The target was a Trp-rich protein of the TIGR02450 family, from Pseudomonadota.

Target sequence: MPTHRLNPNKLLMSKWTSTSPQQKEKHFLVTQLIRNEADMVVDCIIEAVINRNQYQLPWQNLTSATDWQQGWK

Starting nanobody binder, numbered sequentially along the chain: QVQLQESGGGLVQAGGSLRLSCAASGSFFSNGPMGWYRQAPGKQRELVAAISYRGSTKYANSVKGRFTISRDNAANTVYLQMNSLKPEDTAVYYCNVLGPLRGGINKIYWGQGTQVTVSS

The two are predicted to dock like this:
């Protein structure tokens, strides 16, 4: 249950490394934040550096240190 | 793979209406949310509206009361009814669909976009 402490409002353009890469997709960039009607971040869009594939996930998924490392490692 | 094709864009006078359609096709169908985004020149792409498979909707504040998103799950098609159009609605409109969760994340499939131009 290790977790990162994150401020979701500061995630834009942050760099991430998947601890279990699939399809050689190891390094990611947060390219967009998605907000609800109360202007709170709910999701982010991340882009794999190697192929530019884009994914949407709840921002809280990045808090899992089991699944994600901060930075491009 | 999923393919998305938008249609229904064009040139319209301010105050007019347009209806956008976006059909999903391909070797894999998703029960994922579908949505519409738009991008004006020099601006970031922004969410316009999204709809879940079960019909729950979300709208950008700038379009509430004027735009309506709907979907036909049997046809794998999402629609955007745009009423009371304003020049600031001018943009390329993109549809998307989220693929199934794999590893806790959803792959995004995007259409190629359709131009909407609202003249004053």
């Amino acid at each position: 249950m290790p977790t990162h402490r994150l401020n979701p409002n500061k995630l834009l353009m942050s760099k991430w490394t998947s601890t279990s890469p699939q399809q050689k997709e190891k390094h990611f960039l947060v390219t967009q934040l998605i907000r609800n009607e109360a202007d709170m971040v709910v999701d982010c869009i991340i882009e794999a550096v190697i192929n530019r594939n884009q994914y949407q996930l709840p921002w809280q998924n990045l808090t899992s240190a089991t699944d994600w490392q901060q930075g491009w490692k | 793979q999923v393919q998305l094709q938008e249609s229904g864009g064009g040139l319209v006078q301010a105050g007019g209406s347009l209806r956008l359609s976006c059909a999903a096709s391909g070797s894999f169908f998703s029960n994922g949310p579908m949505g519409w985004y738009r991008q004006a020149p020099g601006k970031q792409r922004e969410l316009v509206a999204a709809i879940s498979y079960r019909g729950s909707t979300k709208y950008a504040n700038s379009v509430k009361g004027r735009f309506t998103i709907s979907r036909d799950n049997a046809a794998n098609t999402v629609y955007l009814q745009m009423n009371s159009l304003k020049p600031e609605d001018t943009a390329v409109y993109y549809c998307n669909v989220l693929g199934p969760l794999r590893g806790g994340i959803n792959k995004i499939y995007w259409g190629q976009g359709t131009q909407v131009t609202v003249s004053s």

Every structure and every effect on binding here was a model's prediction rather than a measurement.

The first candidate carried Ile105Leu in the binder's CDR3 loop, where isoleucine had packed against Tyr55 and Leu57 on a target strand. It was far superior by the score and became the parent, the design to beat. Leucine kept both contacts and added target Phe28. Branching farther from the backbone probably let it cover more of this hydrophobic patch.

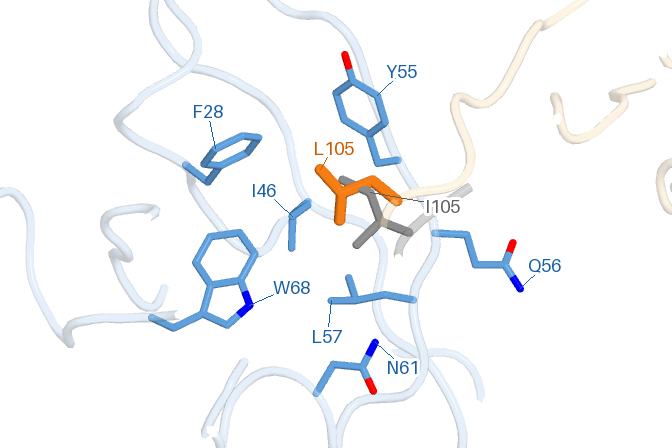
Ile105Leu near target Phe28, Tyr55 and Leu57, with the old side chain gray, the new one orange and target residues blue. Dashes in these pictures mark polar contacts in a single prediction; the description keeps to bonds found in a majority of the models.

Next came Leu105Asn with Lys107Arg. The leucine had rested on that patch, and the lysine on target Asn53 and Tyr55. By the model, this candidate was much less likely to bind, and it could not be placed reliably. A polar amide on a greasy surface was a plausible cause, though the arginine may have contributed.

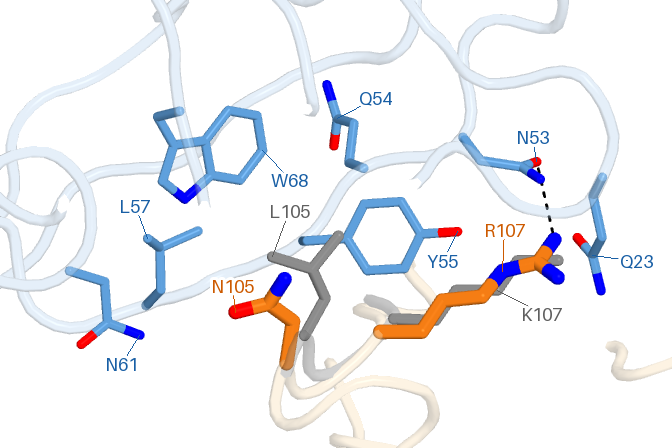
Leu105Asn and Lys107Arg beside target Asn53, Tyr55 and Leu57.

Gly104Trp replaced a CDR3 glycine that only grazed Asn61, in a target helix. The score rated it far inferior, and no dependable complex emerged. The loop may have lacked room for an indole, or needed a backbone shape that glycine adopts easily.

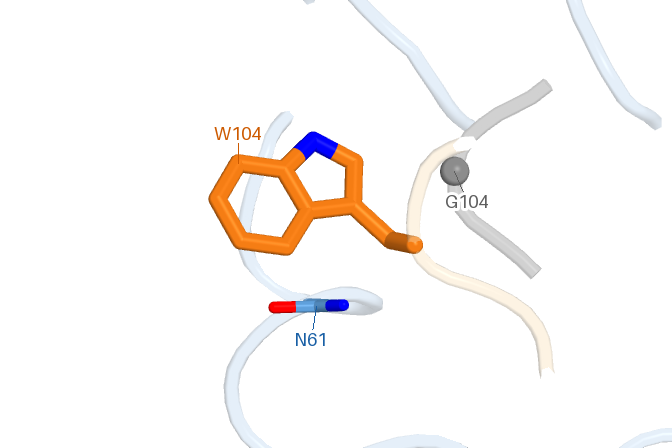
Gly104Trp with target Asn61.

Leu98Ile moved the branch point of a CDR3 side chain in light contact with target Gln56. The model judged binding much less likely and found no convincing arrangement. So faint a contact hardly explained this; perhaps the leucine helped support the loop itself.

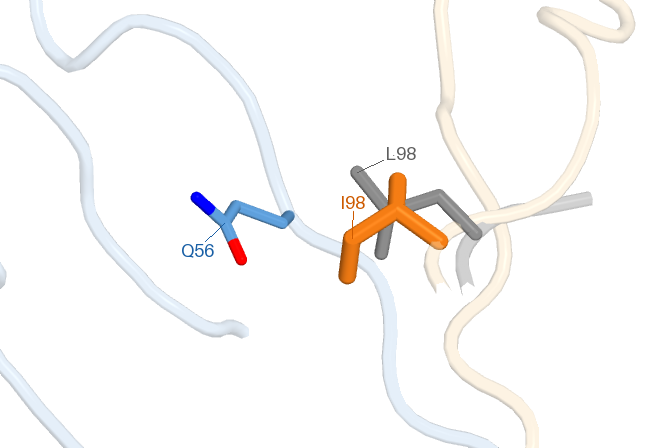
Leu98Ile with target Gln56.

Gly103Asn was then paired with Leu105Ile. The glycine had brushed target Gln22, while the leucine lay on Phe28, Tyr55 and Leu57. The pair was far inferior by the score. Asn103 now skimmed target Asn61, and binder Gly104 gained a backbone hydrogen bond to it, but Ile105 missed Phe28. Undoing the earlier mutation might have accounted for the drop, leaving the asparagine's role uncertain.

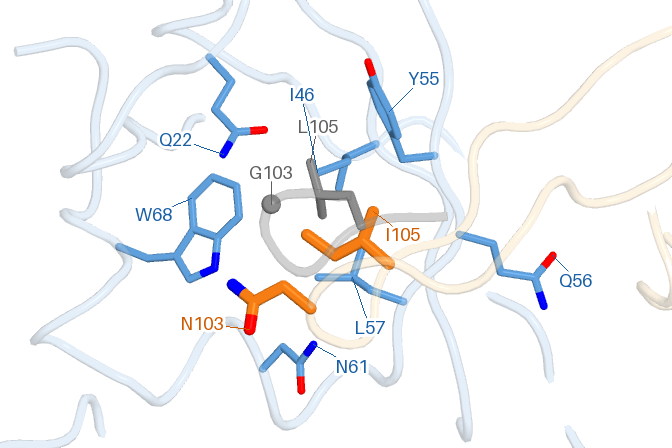
Gly103Asn and Leu105Ile among target Gln22, Tyr55, Leu57 and Asn61.

Gly103Ser altered the same glycine near target Gln22, this time alone. The score was about level, so the parent stayed. Serine touched Gln22 just as lightly, and binder Tyr37, in the framework, came to rest against target Gln32. A small side chain seemed tolerable here.

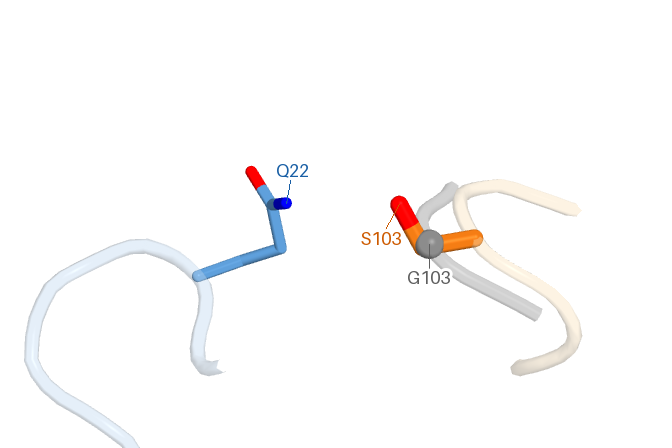
Gly103Ser with target Gln22.

Ile108Ser changed a CDR3 residue that packed against target Ile45, Gln54, Tyr55 and Gln56, and shared a backbone hydrogen bond with Gln54. The candidate was much less likely to bind, by the model, which could not settle on a complex. Serine could in principle keep the backbone bond, so the isoleucine's size and shape probably mattered.

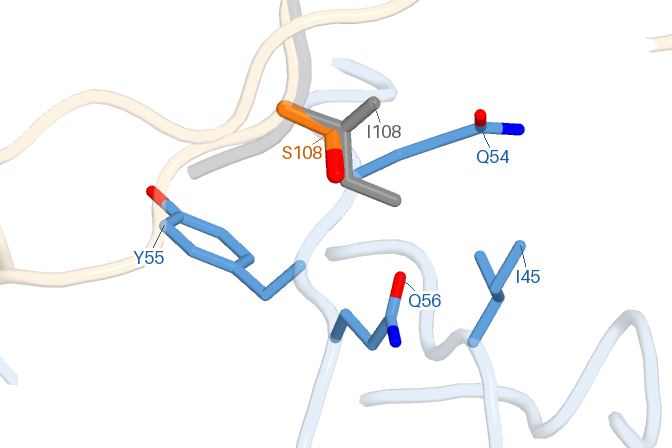
Ile108Ser laid onto the parent's pose, with target Ile45, Gln54, Tyr55 and Gln56.

Leu98Phe and Ile108Phe put aromatic rings at both the light contact with target Gln56 and the broad one around target Ile45. By the score, the result was far inferior, with no trustworthy placement. Either ring might have been too bulky, and their effects could not be separated.

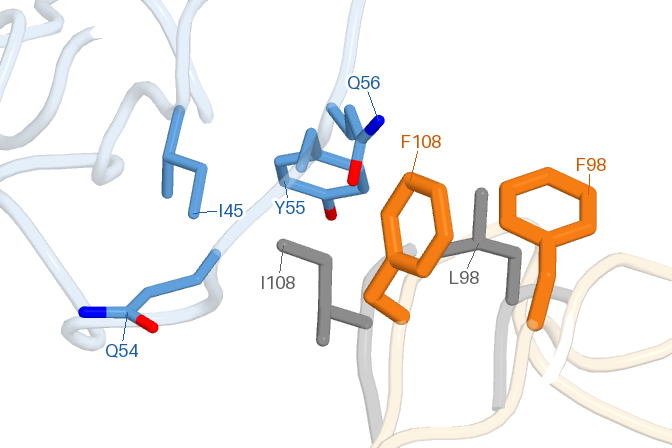
Leu98Phe and Ile108Phe laid onto the parent's pose, with target Ile45, Gln54, Tyr55 and Gln56.

Over in CDR2, Lys58Gln replaced a lysine with no consistent target contact. The model found it about as likely to bind as the parent, which was retained. Glutamine formed a hydrogen bond to the backbone of target Arg35, but such a bond may gain little over one made with water.

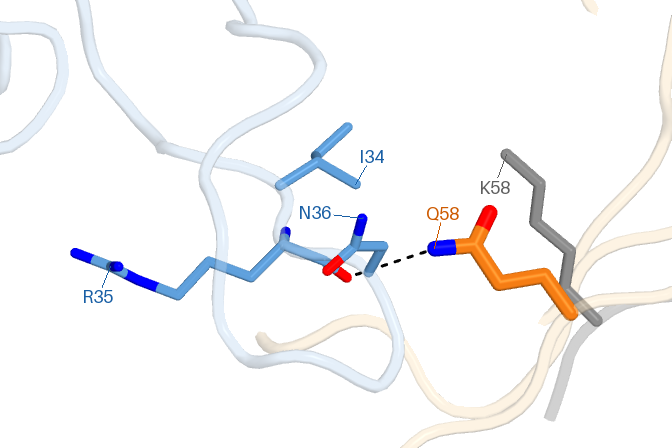
Lys58Gln beside target Ile34, Arg35 and Asn36.

Leu105Ile was then combined with Asn106Asp. The leucine had covered target Phe28, Tyr55 and Leu57, and the asparagine had paired backbone to backbone with target Gln56. This candidate was superior by the score and became the parent.

The binder shifted, keeping the Gln56 bond but giving up Phe28. Binder Leu101 now packed on target Tyr55 and binder Gly103 made a backbone hydrogen bond to target Asn61, while binder Lys107 left target Asn53. Since only Asp106 distinguished this design from the start, the gain over the start belonged to aspartate, perhaps through an effect on loop shape.

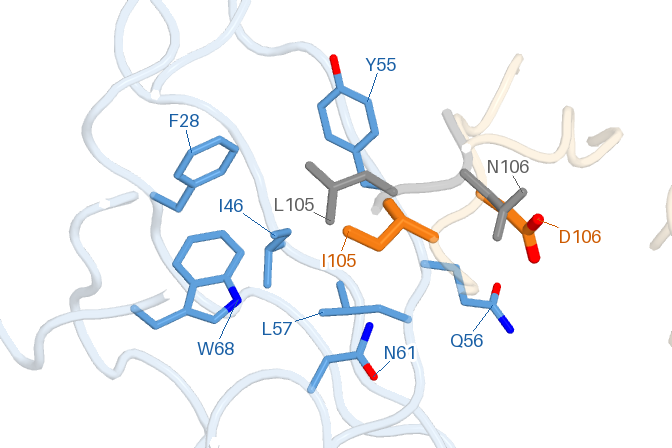
Leu105Ile and Asn106Asp near target Phe28, Tyr55, Gln56 and Leu57.

Asp106Glu added one carbon to the side chain of the residue bonded to target Gln56. Binding became much less likely, by the model. The backbone bond survived, but the new contacts from binder Leu101 and Gly103 both disappeared. With the charge unchanged, aspartate's particular geometry appeared to have supported that loop arrangement.

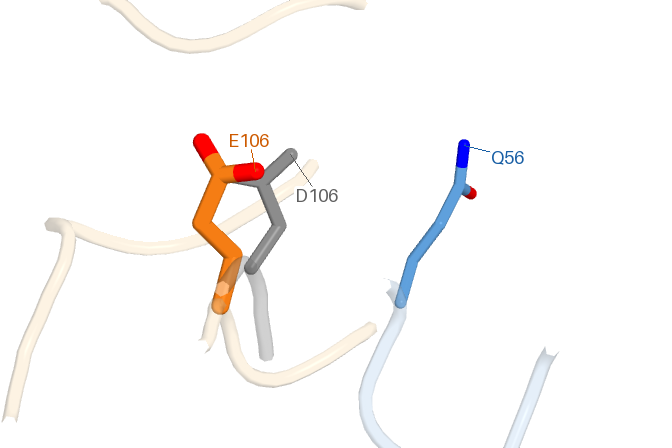
Asp106Glu with target Gln56.

Leu98Thr put a smaller, polar residue in place of the leucine at the edge of target Gln56. It came out far inferior by the score, and the complex was left uncertain. Isoleucine, threonine and, in a pair, phenylalanine had all fared badly here, suggesting that leucine's particular shape mattered.

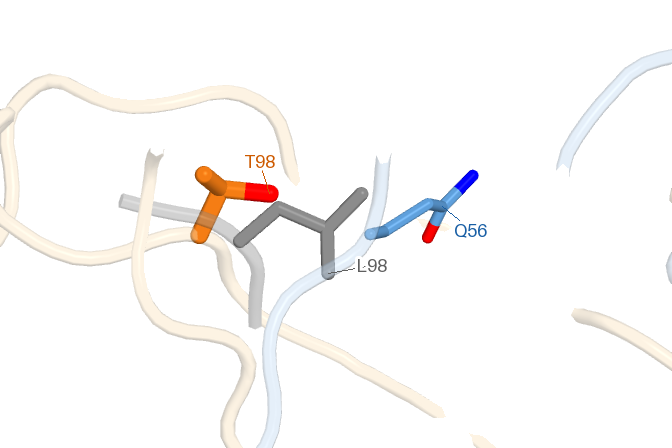
Leu98Thr with target Gln56.

Leu101Ile arrived together with Ile108Phe. The leucine had leaned on target Tyr55, and the isoleucine on target Ile45 and Gln54 through Gln56. The model rated the pair much less likely to bind and offered no reliable docking. Phe108 was common to both such pairs, making it a suspect, although it was never tested alone.

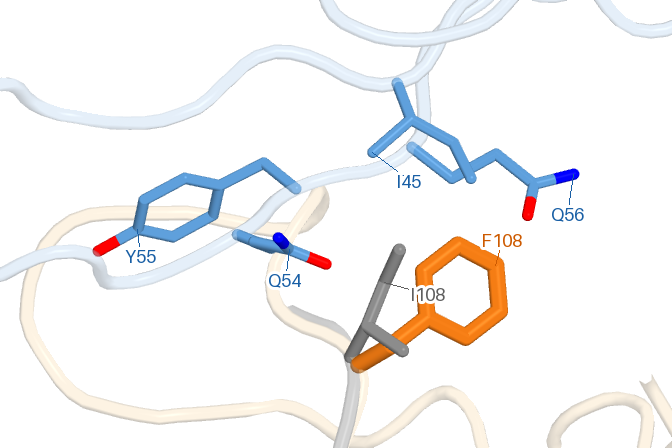
Ile108Phe laid onto the parent's pose, with target Ile45, Gln54, Tyr55 and Gln56.

Asp106Arg reversed the charge of the residue whose backbone paired with target Gln56. The candidate was more likely to bind, by the model, and took over as parent. That bond remained. Binder Leu98 packed on target Gln56, binder Gly104 made a backbone hydrogen bond to target Asn61, and binder Lys107 returned to target Asn53, while the Leu101 and Gly103 contacts were lost.

Aspartate and arginine had both helped where glutamate had not, so charge alone was no explanation. The side chain may instead have influenced how its neighbors settled.

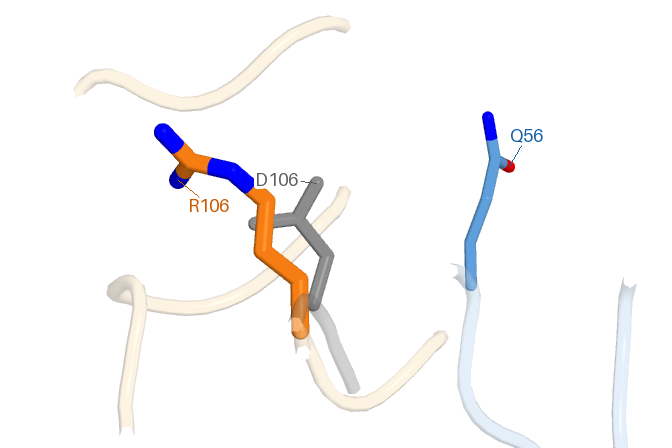
Asp106Arg with target Gln56.

Lys58Gln was tried again, now in a parent whose lysine already hydrogen-bonded to the backbone of target Arg35. The score was essentially unchanged, and lysine stayed. Glutamine made the same bond, and binder Lys64 gained packing against target Glu37. Either side chain could apparently serve as the donor.

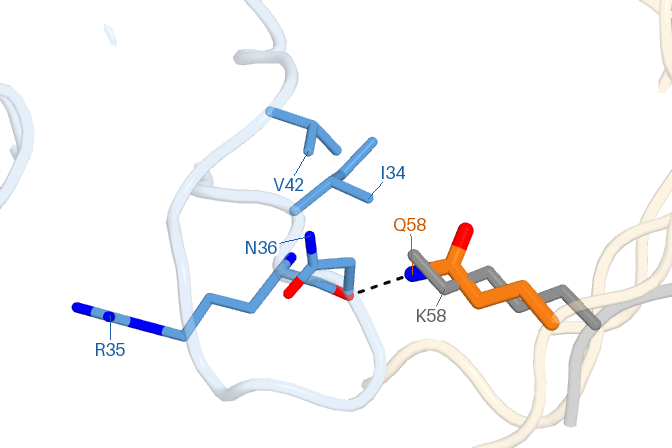
Lys58Gln among target Ile34, Arg35, Asn36 and Val42.

Arg102Lys exchanged basic residues in CDR3, where arginine had hydrogen-bonded to Gln22 in a target loop. By the model, binding was about equally likely, and the mutation was not carried forward. Lysine made no lasting target contact, which suggested that the bond had contributed little.

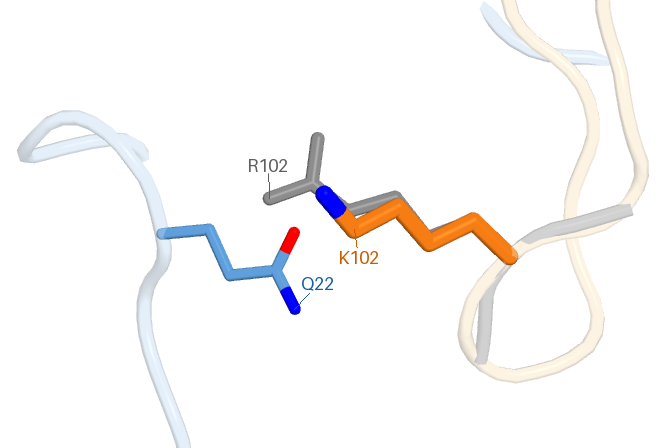
Arg102Lys with target Gln22.

Ile105Tyr and Arg106Gly changed both the residue packed on target Tyr55 and Leu57 and its neighbor, bonded to target Gln56. The candidate proved far inferior by the score. Tyrosine kept the packing and reached target Trp68, and glycine kept the backbone bond, but binder Arg45 lost a hydrogen bond to target Gln54. Glycine may have loosened the loop, or tyrosine crowded it; neither was tested separately.

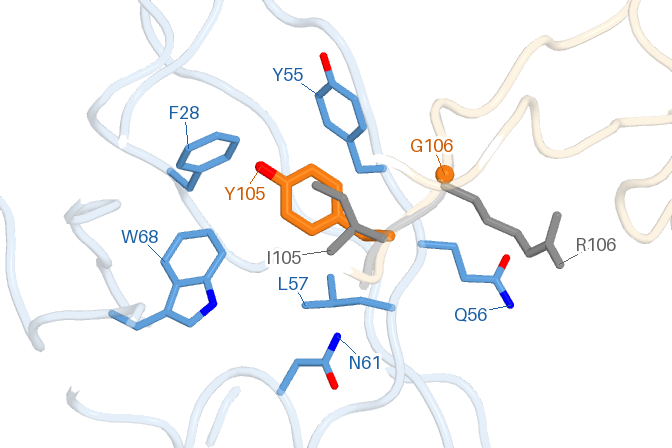
Ile105Tyr and Arg106Gly near target Tyr55, Gln56, Leu57 and Trp68.

Ile105Val was paired with Lys107Tyr. The isoleucine had sat on target Tyr55 and Leu57, and the lysine on target Asn53 and Tyr55. The score put this candidate roughly even with the parent, which was kept. Both new residues preserved the packing, and tyrosine added a hydrogen bond to Asn53, while binder Lys58 lost its bond to target Arg35. The mutations may each have been neutral, or may have offset one another.

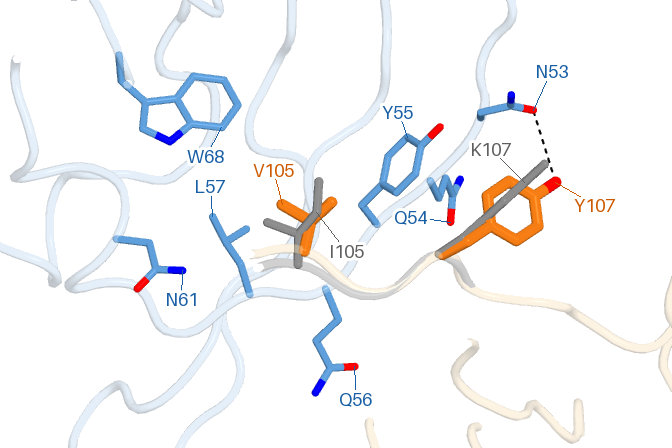
Ile105Val and Lys107Tyr along target Asn53, Tyr55 and Leu57.

The best design overall was therefore the Asp106Arg candidate. It was far superior to the start by the score and had a confidently modelled interface, yet its only net mutation was Asn106Arg.

Final sequence: QVQLQESGGGLVQAGGSLRLSCAASGSFFSNGPMGWYRQAPGKQRELVAAISYRGSTKYANSVKGRFTISRDNAANTVYLQMNSLKPEDTAVYYCNVLGPLRGGIRKIYWGQGTQVTVSS

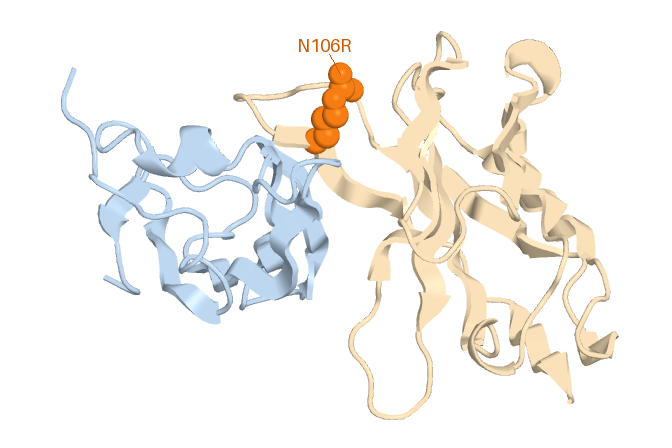
The final complex, target pale blue and binder pale orange, with the side chain that differs from the start as orange spheres.

What the predictions favored against this target was a CDR3 lying along the target strand from Asn53 to Leu57, with binder residues 106 and 108 pairing their backbones with target Gln56 and Gln54. Binder position 108 favored isoleucine, and 98 leucine. Position 105 suited an aliphatic side chain over target Tyr55 and Leu57, with leucine ahead of isoleucine beside Asn106 but untested beside Arg106. At 106, arginine led and aspartate followed, and glycine was preferred to tryptophan at 104.

Around this core, binder Arg45 and Trp110 hydrogen-bonded to target Gln54, Arg45 also bonded to target Gln32, and binder Lys64 formed a salt bridge with target Glu37, though these residues were never varied. Binder positions 58, 102 and 103 tolerated modest changes, as did 107 within one pair.

The predictions argued against replacing binder Leu98 or Ile108, adding bulk at 104 and using glutamate at 106. Less directly, from paired mutations, they argued against asparagine or tyrosine at 105 and glycine at 106. An extra modelled contact was not, by itself, a sign of a better design.